The target is a DUF7222 domain-containing protein from Terasakiella brassicae.

Target sequence: MTTATEQSRLITVLDDIIQNDPHSMKAHIAQIIMDHDAPENYLSNILNYGCVCGCVPEMIYYSDTHAFYDQYYYEIEELRQSFEEEIGCAIEVQYDLKNFFAWFAFEHTAYQIANEAELDF

Starting minibinder: MRELTEFERFVRLAIRLGKLIKRRESDERIFEVIEELERVAEEMGGYEGARAAMRALLRQLVEIYEASR

Predicted starting complex, target first:
């Protein structure tokens, strides 16, 4: 049974992230994952369906995603600037686009966590 | 290797659209990607806000394309 071993590895990775930089966006997302009853299954759902599909209650409503965007503005803006460089066009962040980049940052970070935990969903 | 989510697919198609616009590719090729982005946004599961966010990005890219023609 490799599931229990994989969940133990994920918990270790999540703990390390939270302890290393507890005020970071990554630590916030790690805490959300860690607080679930089955963190590995939850992370798998995030990666296979995306947080925009409603599987992350903390990221459903615009008030929550805008607060998340504003709280982690500089970290999310780094990702948006990289996105702009790839797309070759300047993107004006407006009301709906705060949600887009909040979700983009969340899923990007969840993917990083899965990679650090050596999980292949 | 997992499959891309609909959101990830939208992001990759949006990047492709930007590159086609910058390269001044044919209108036909650009419209094909716009139509695919519309299809992905429309078929996105989840809640109304997700579709609205995707449409907002697509609208901005279409406006950039229209201005560049």
């Amino acid at each position: 049974m490799t599931t229990a071993t994989e969940q133990s590895r994920l918990i270790t990775v999540l703990d390390d992230i939270i302890q290393n930089d507890p005020h970071s966006m990554k630590a916030h997302i790690a805490q959300i994952i860690m607080d679930h009853d089955a963190p590995e299954n939850y992370l798998s759902n995030i990666l296979n369906y995306g947080c925009v599909c409603g599987c992350v209650p903390e990221m459903i409503y615009y008030s929550d995603t805008h607060a998340f965007y504003d709280q982690y503005y500089y970290e999310i803006e780094e990702l948006r600037q990289s996105f702009e460089e790839e797309i070759g066009c300047a993107i004006e962040v407006q009301y709906d686009l705060k949600n887009f980049f909040a979700w983009f940052a969340f899923e990007h970070t969840a993917y990083q966590i899965a990679n650090e935990a050596e999980l292949d969903f | 290797m997992r499959e891309l989510t609909e959101f990830e697919r939208f992001v990759r198609l949006a990047i492709r659209l930007g590159k086609l616009i910058k390269r001044r590719e044919s209108d036909e090729r650009i419209f094909e990607v716009i139509e695919e982005l519309e299809r992905v946004a429309e078929e996105m599961g989840g809640y109304e806000g997700a579709r609205a966010a995707m449409r907002a990005l697509l609208r901005q890219l279409v406006e950039i394309y229209e201005a560049s023609r």

Every structure here, and every gain, loss or lack of change in affinity, is computed rather than measured.

## Candidate 1: T5I+K22D+G49A

In the starting binder, loop residue Thr5 rests against target Asn48 and Tyr49, Lys22 grazes target Gly88, and the Gly49 backbone hydrogen-bonds to target Tyr62. Predicted affinity decreases sharply. No reliable bound structure emerges, so the loss cannot be assigned to any one substitution.

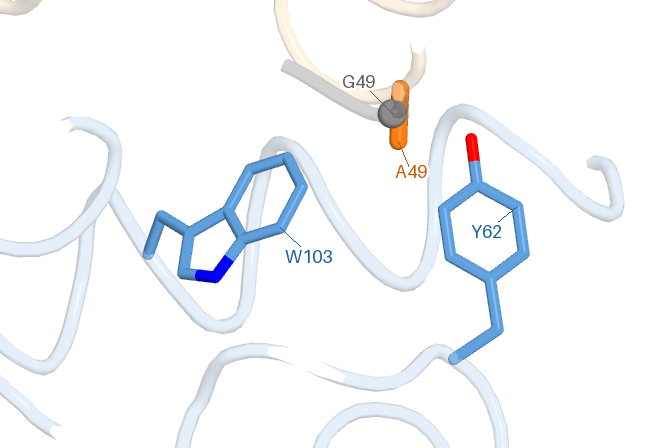
G49A overlaid on the earlier pose near target Tyr62 and Trp103, with the old side chain gray, the new one orange and target residues blue. Here and below, any dashes link polar atoms that lie close in one sampled model; the discussion ignores those that don't recur across predictions.

## Candidate 2: K19W+G45F+L57F

Binder Lys19 brushes target Glu86 and Ile87, and binder Gly45 skims target Val52 and Cys53. Leu57, on binder helix 3, sits among target Phe83, Ile91, Leu97 and Phe100. The result is a large decrease in predicted affinity, with no dependable placement of the binder. Any of the added rings could crowd the interface.

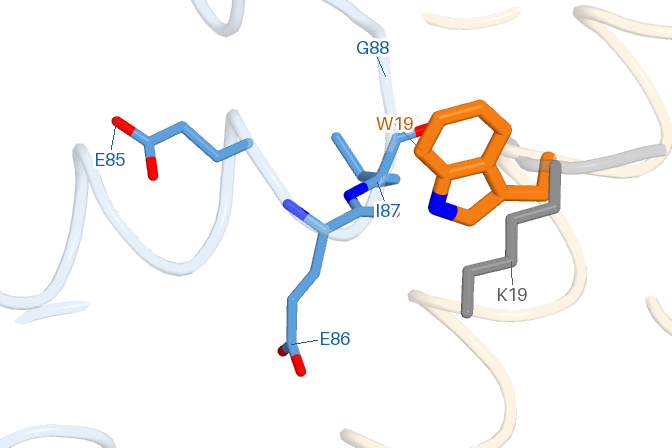
K19W overlaid on the earlier pose beside target Glu86 and Ile87.

## Candidate 3: L57F

This substitution isolates binder Leu57 in its hydrophobic pocket. Predicted affinity again decreases steeply, and the binding mode is uncertain. L57F alone could therefore account for the previous result. Phenylalanine is also nonpolar, so its larger, rigid shape is the likely problem.

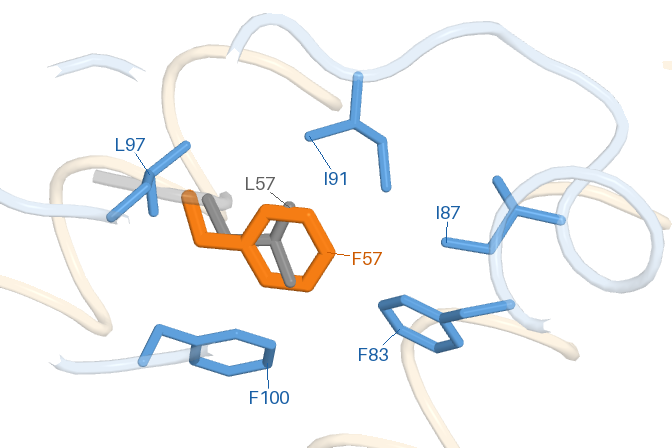
L57F among target Phe83, Ile91, Leu97 and Phe100.

## Candidate 4: R2M+G46A+L57W

Binder Arg2 hydrogen-bonds to the target's Leu47 backbone and lies against its Tyr111 and Phe121. Binder Gly46 lightly touches target Val52 and Cys53, while Leu57 occupies its pocket. Predicted affinity decreases greatly, and no credible complex forms. Tryptophan plausibly overfills the pocket, though the other substitutions may contribute.

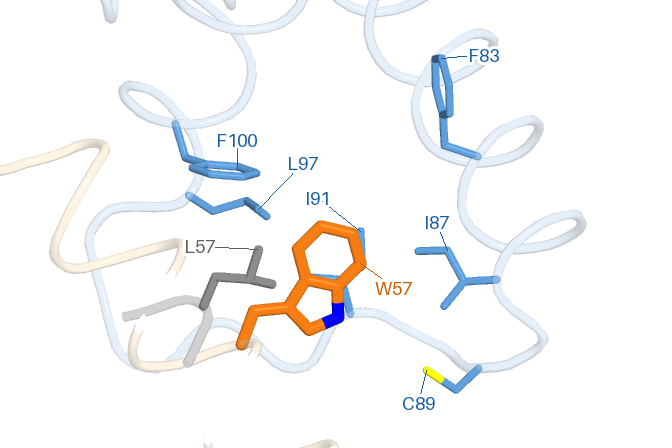
L57W among target Phe83, Ile87, Ile91 and Phe100.

## Candidate 5: E3R

Glu3, in the binder's N-terminal loop, has no lasting contact with the target. Reversing its charge leaves predicted affinity about the same. The arginine finds no stable partner either, and the starting sequence remains the working design.

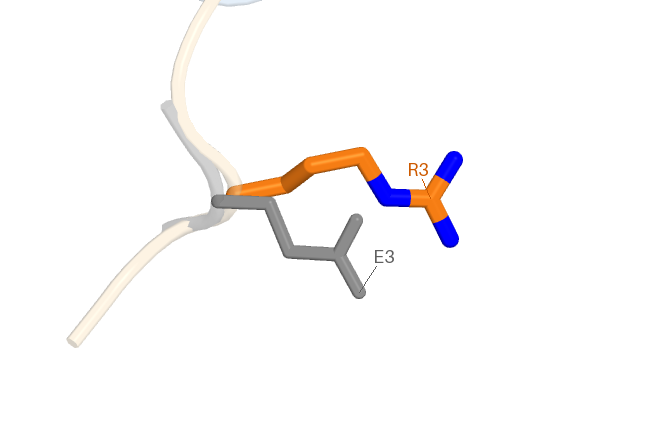
E3R, with no target residue close enough to draw.

## Candidate 6: E3R+T5S+G49S

The substitution at the unengaged Glu3 now accompanies changes to binder Thr5, beside target Asn48 and Tyr49, and binder Gly49, hydrogen-bonded to target Tyr62. Predicted affinity increases, and this becomes the working design.

Arg3 now lies against target Asn48 and Tyr49, Ser5 keeps the Tyr49 contact, and Ser49 leans on Tyr62. Binder Tyr47 loses contact with target Trp103. Since E3R alone is neutral, at least one serine probably matters, perhaps because the smaller Ser5 makes room for Arg3.

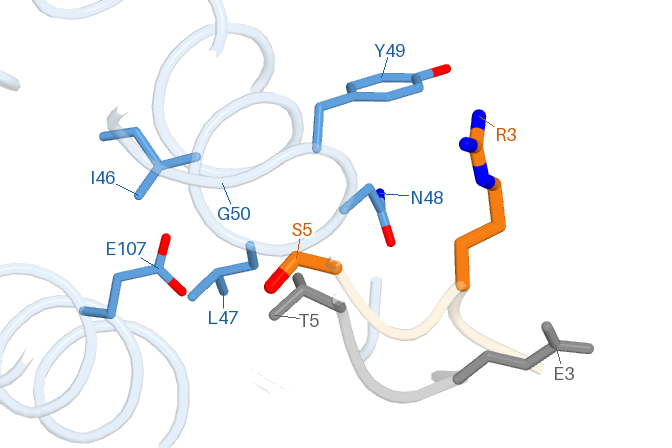
T5S and E3R near target Leu47, Asn48 and Tyr49.

## Candidate 7: R2V

In the working design, Arg2 hydrogen-bonds to target Tyr111 and the Leu47 backbone, and touches target Phe121. Predicted affinity is essentially unchanged. Valine keeps none of these contacts, suggesting that they add little net benefit at this probably flexible terminus. Arg2 stays.

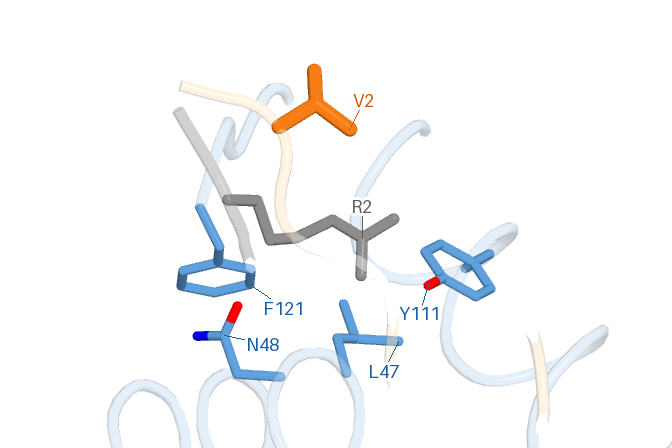
R2V near target Leu47, Tyr111 and Phe121.

## Candidate 8: F7Q+V11R+Q60Y

On binder helix 1, Phe7 nestles against target Phe100, Trp103, Phe104 and Glu107, and Val11 meets target Phe83 and Phe104. Binder Gln60 hydrogen-bonds to the target's Glu92 backbone. A large decrease in predicted affinity follows, without a trustworthy bound structure. Burying polar or charged groups against aromatic rings is probably costly, but the three effects cannot be separated.

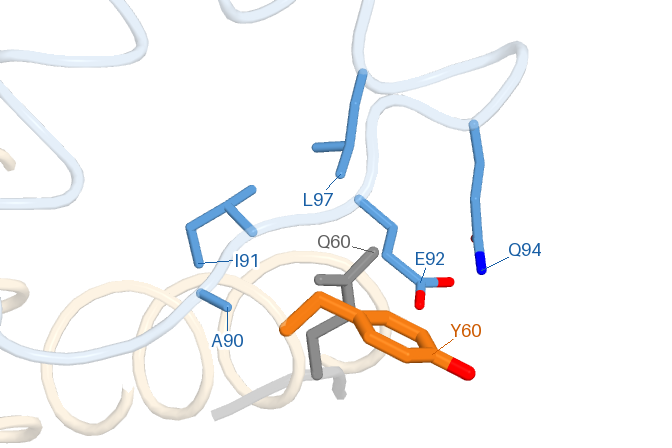
Q60Y overlaid on the earlier pose near target Ile91 and Glu92.

## Candidate 9: K22Y

Lys22, on binder helix 1, makes only glancing contact with target Gly88. Predicted affinity decreases. Tyrosine engages Gly88 no more closely, while binder Leu61 loses contact with target Ile87. A small shift in packing may be responsible, as the local contacts do not explain the loss.

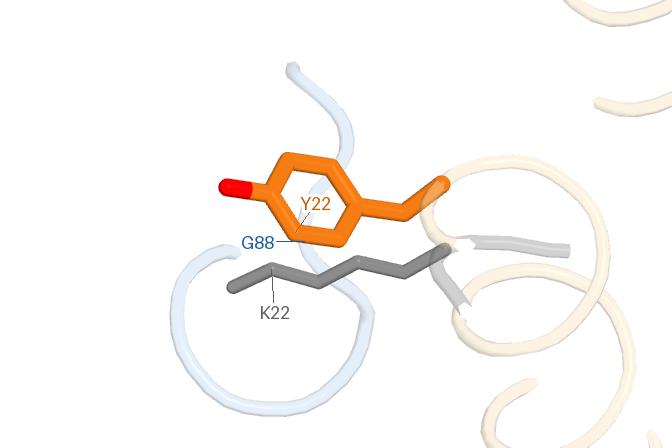
K22Y beside target Gly88.

## Candidate 10: Q60G

Gln60, on binder helix 3, lies along target Glu92 and hydrogen-bonds to its backbone. Removing the side chain decreases predicted affinity. Gly60 has no steady partner, and binder Leu61 parts from target Ile87 and Cys89. The glutamine likely anchors this stretch of helix, which glycine may also loosen.

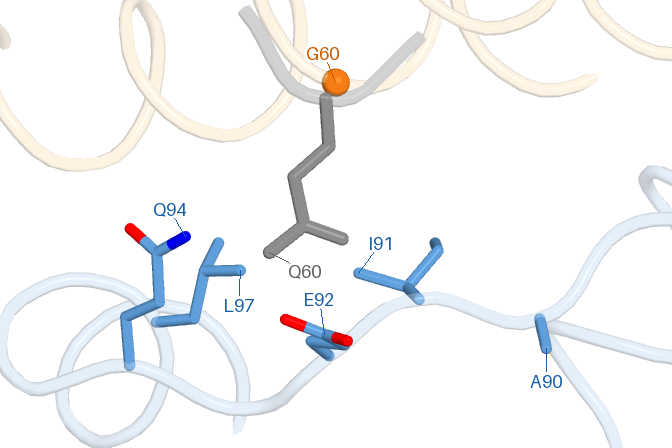
Q60G near target Ile91, Glu92 and Leu97.

## Candidate 11: V11F

Binder Val11 sits against target Phe83 and Phe104. With phenylalanine here, predicted affinity decreases sharply. The ring reaches both residues and target Phe100 as well, but binder Leu61 loses target Cys89. The extra bulk may prop the surfaces apart despite adding a local contact.

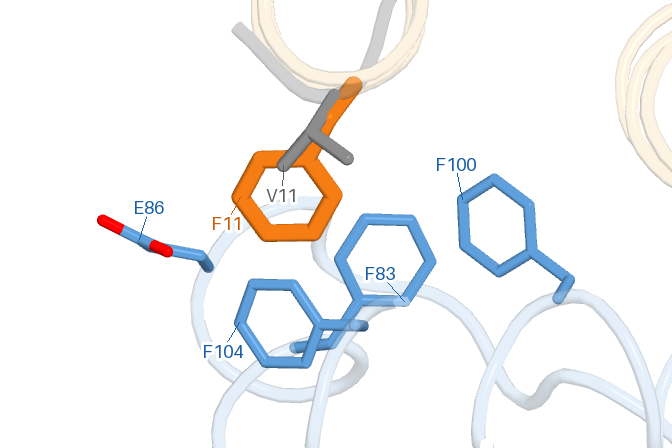
V11F among target Phe83, Phe100 and Phe104.

## Candidate 12: A53G

Ala53, on binder helix 3, rests against target Phe100 and Trp103. Predicted affinity increases, and A53G joins the working design.

Gly53 only skims target Asp96, Leu97, Asn99 and Phe100. Elsewhere, binder Met44 and Tyr47 gain contact with target Cys51, and Tyr47 hydrogen-bonds to the target's Cys55 backbone. Losing the methyl group may let the binder settle closer, outweighing glycine's usual cost in a helix.

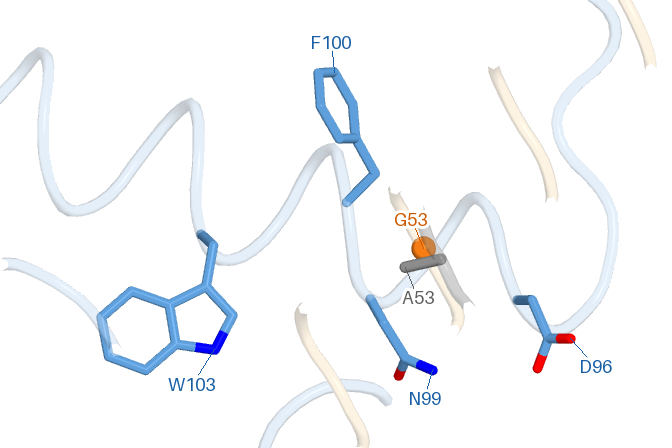
A53G facing target Asp96, Asn99, Phe100 and Trp103.

## Candidate 13: Y47P

Binder loop residue Tyr47 touches target Cys51, Gly54, Ile60 and Trp103, and hydrogen-bonds to the target backbone at Cys51, Cys55 and Val56. Predicted affinity holds about level. Proline loses the hydrogen bonds but still meets Cys51, Ile60 and Trp103, and a stiffer loop may compensate. The working design keeps Tyr47.

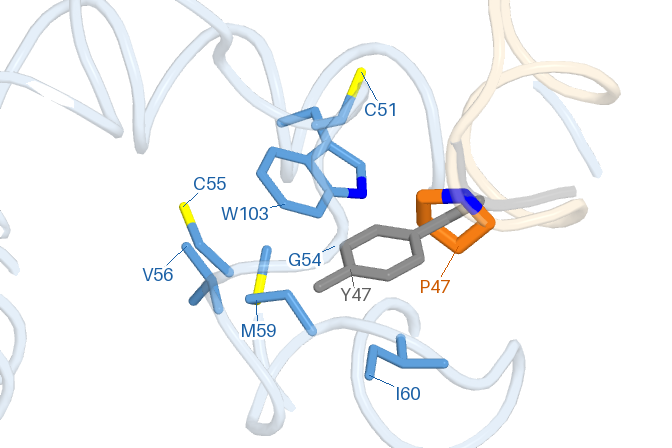
Y47P near target Cys51, Ile60 and Trp103.

## Candidate 14: F7L

Binder Phe7 now contacts target Cys51, Phe100, Trp103, Phe104 and Glu107. Leucine brings a large decrease in predicted affinity. It no longer reaches Cys51 or Phe104, and the contacts that binder Met44 and Tyr47 gained with A53G disappear. New interactions, including a hydrogen bond from binder Ser5 to target Glu107, apparently fail to offset the poorer coverage of the aromatic patch.

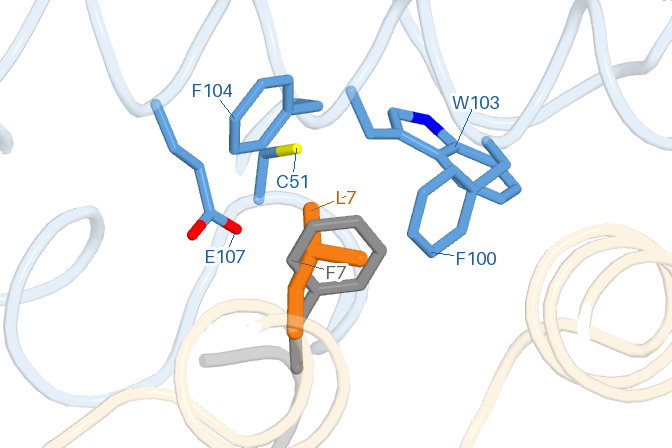
F7L among target Phe100, Trp103, Phe104 and Glu107.

## Candidate 15: E6P

Glu6, at the start of binder helix 1, just brushes target Val52. Predicted affinity increases, so E6P is carried into the working design.

Pro6 rests on target Tyr49, binder Arg3 regains target Asn48, and binder Ser49 hydrogen-bonds to the target's Met59 backbone. Proline suits a helix's first turn and stacks well on aromatic rings, which may explain the gain. It comes even though binder Phe7 loses target Cys51 and binder Glu8 approaches the like-charged target Glu107.

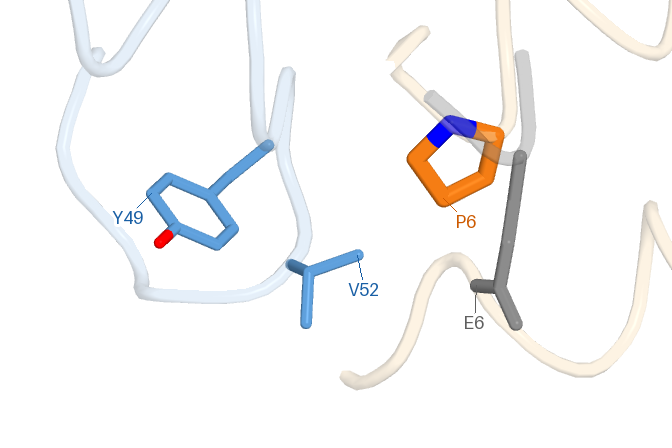
E6P beside target Tyr49 and Val52.

## Candidate 16: L4K+F7L+A52I

Binder Leu4 grazes target Leu47 and Asn48, Phe7 occupies the target's aromatic patch, and binder Ala52 meets target Tyr62 and Asp96. Predicted affinity stays about the same, and the substitutions are not kept.

Lys4 and Ile52 retain their predecessors' partners, while Leu7 again misses target Phe104. The accompanying substitutions or the Pro6 background may cushion F7L, but the contacts do not show how.

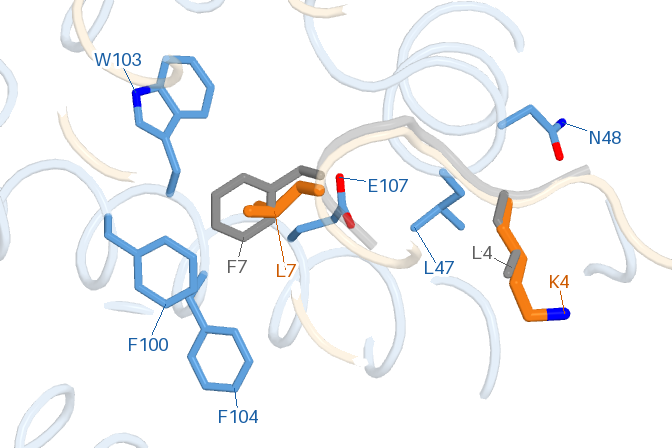
F7L and L4K with target Leu47, Asn48, Phe100, Trp103 and Phe104.

## Candidate 17: V11S

Binder Val11 now touches target Phe83, Phe100 and Phe104. Serine decreases predicted affinity. Only the Phe104 contact survives, and although binder Glu8 no longer sits close to target Glu107, a small polar group probably covers these rings poorly. Together with V11F, this suggests a site suited to a compact hydrophobic side chain.

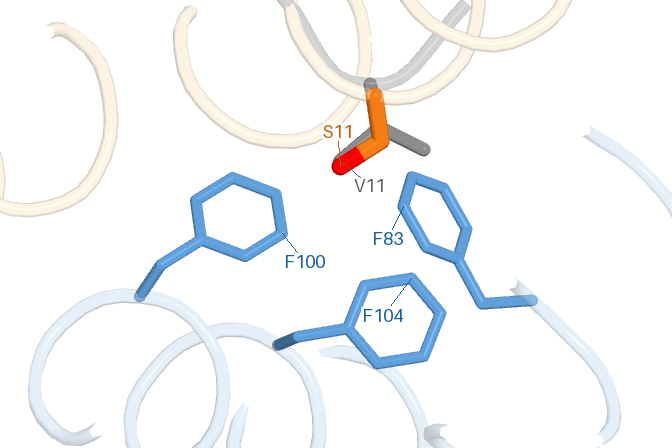
V11S facing target Phe83, Phe100 and Phe104.

## Final design

Candidate 15 is the best overall, carrying E3R+T5S+E6P+G49S+A53G, with a large increase in predicted affinity over the start.

Final sequence: MRRLSPFERFVRLAIRLGKLIKRRESDERIFEVIEELERVAEEMGGYESARAGMRALLRQLVEIYEASR

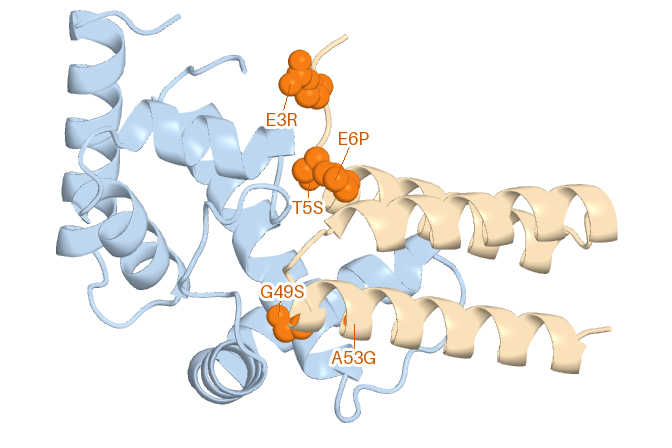
The final complex, with the target pale blue, the binder pale orange and side chains that differ from the start as orange spheres.

## What this target wants

The predictions favor a closely fitted hydrophobic core. Binder Phe7 covers target Phe100, Trp103 and Phe104, with leucine tolerated in only one combination. Position 11 suits a compact nonpolar valine, and position 57 suits leucine in the pocket of target Phe83, Ile91, Leu97 and Phe100. At position 53, glycine is favored over alanine.

Around that core, the models favor binder Gln60 bonded to the target's Glu92 backbone and binder Pro6 against target Tyr49. Binder Arg3, Ser5 and Ser49 are supported as a group, while positions 2 and 47 each tolerate a substitution that removes hydrogen bonds.

The predictions argue against aromatic bulk at binder positions 11 and 57, polar groups facing the target's aromatic patch, tyrosine at position 22, and removing the Gln60 side chain.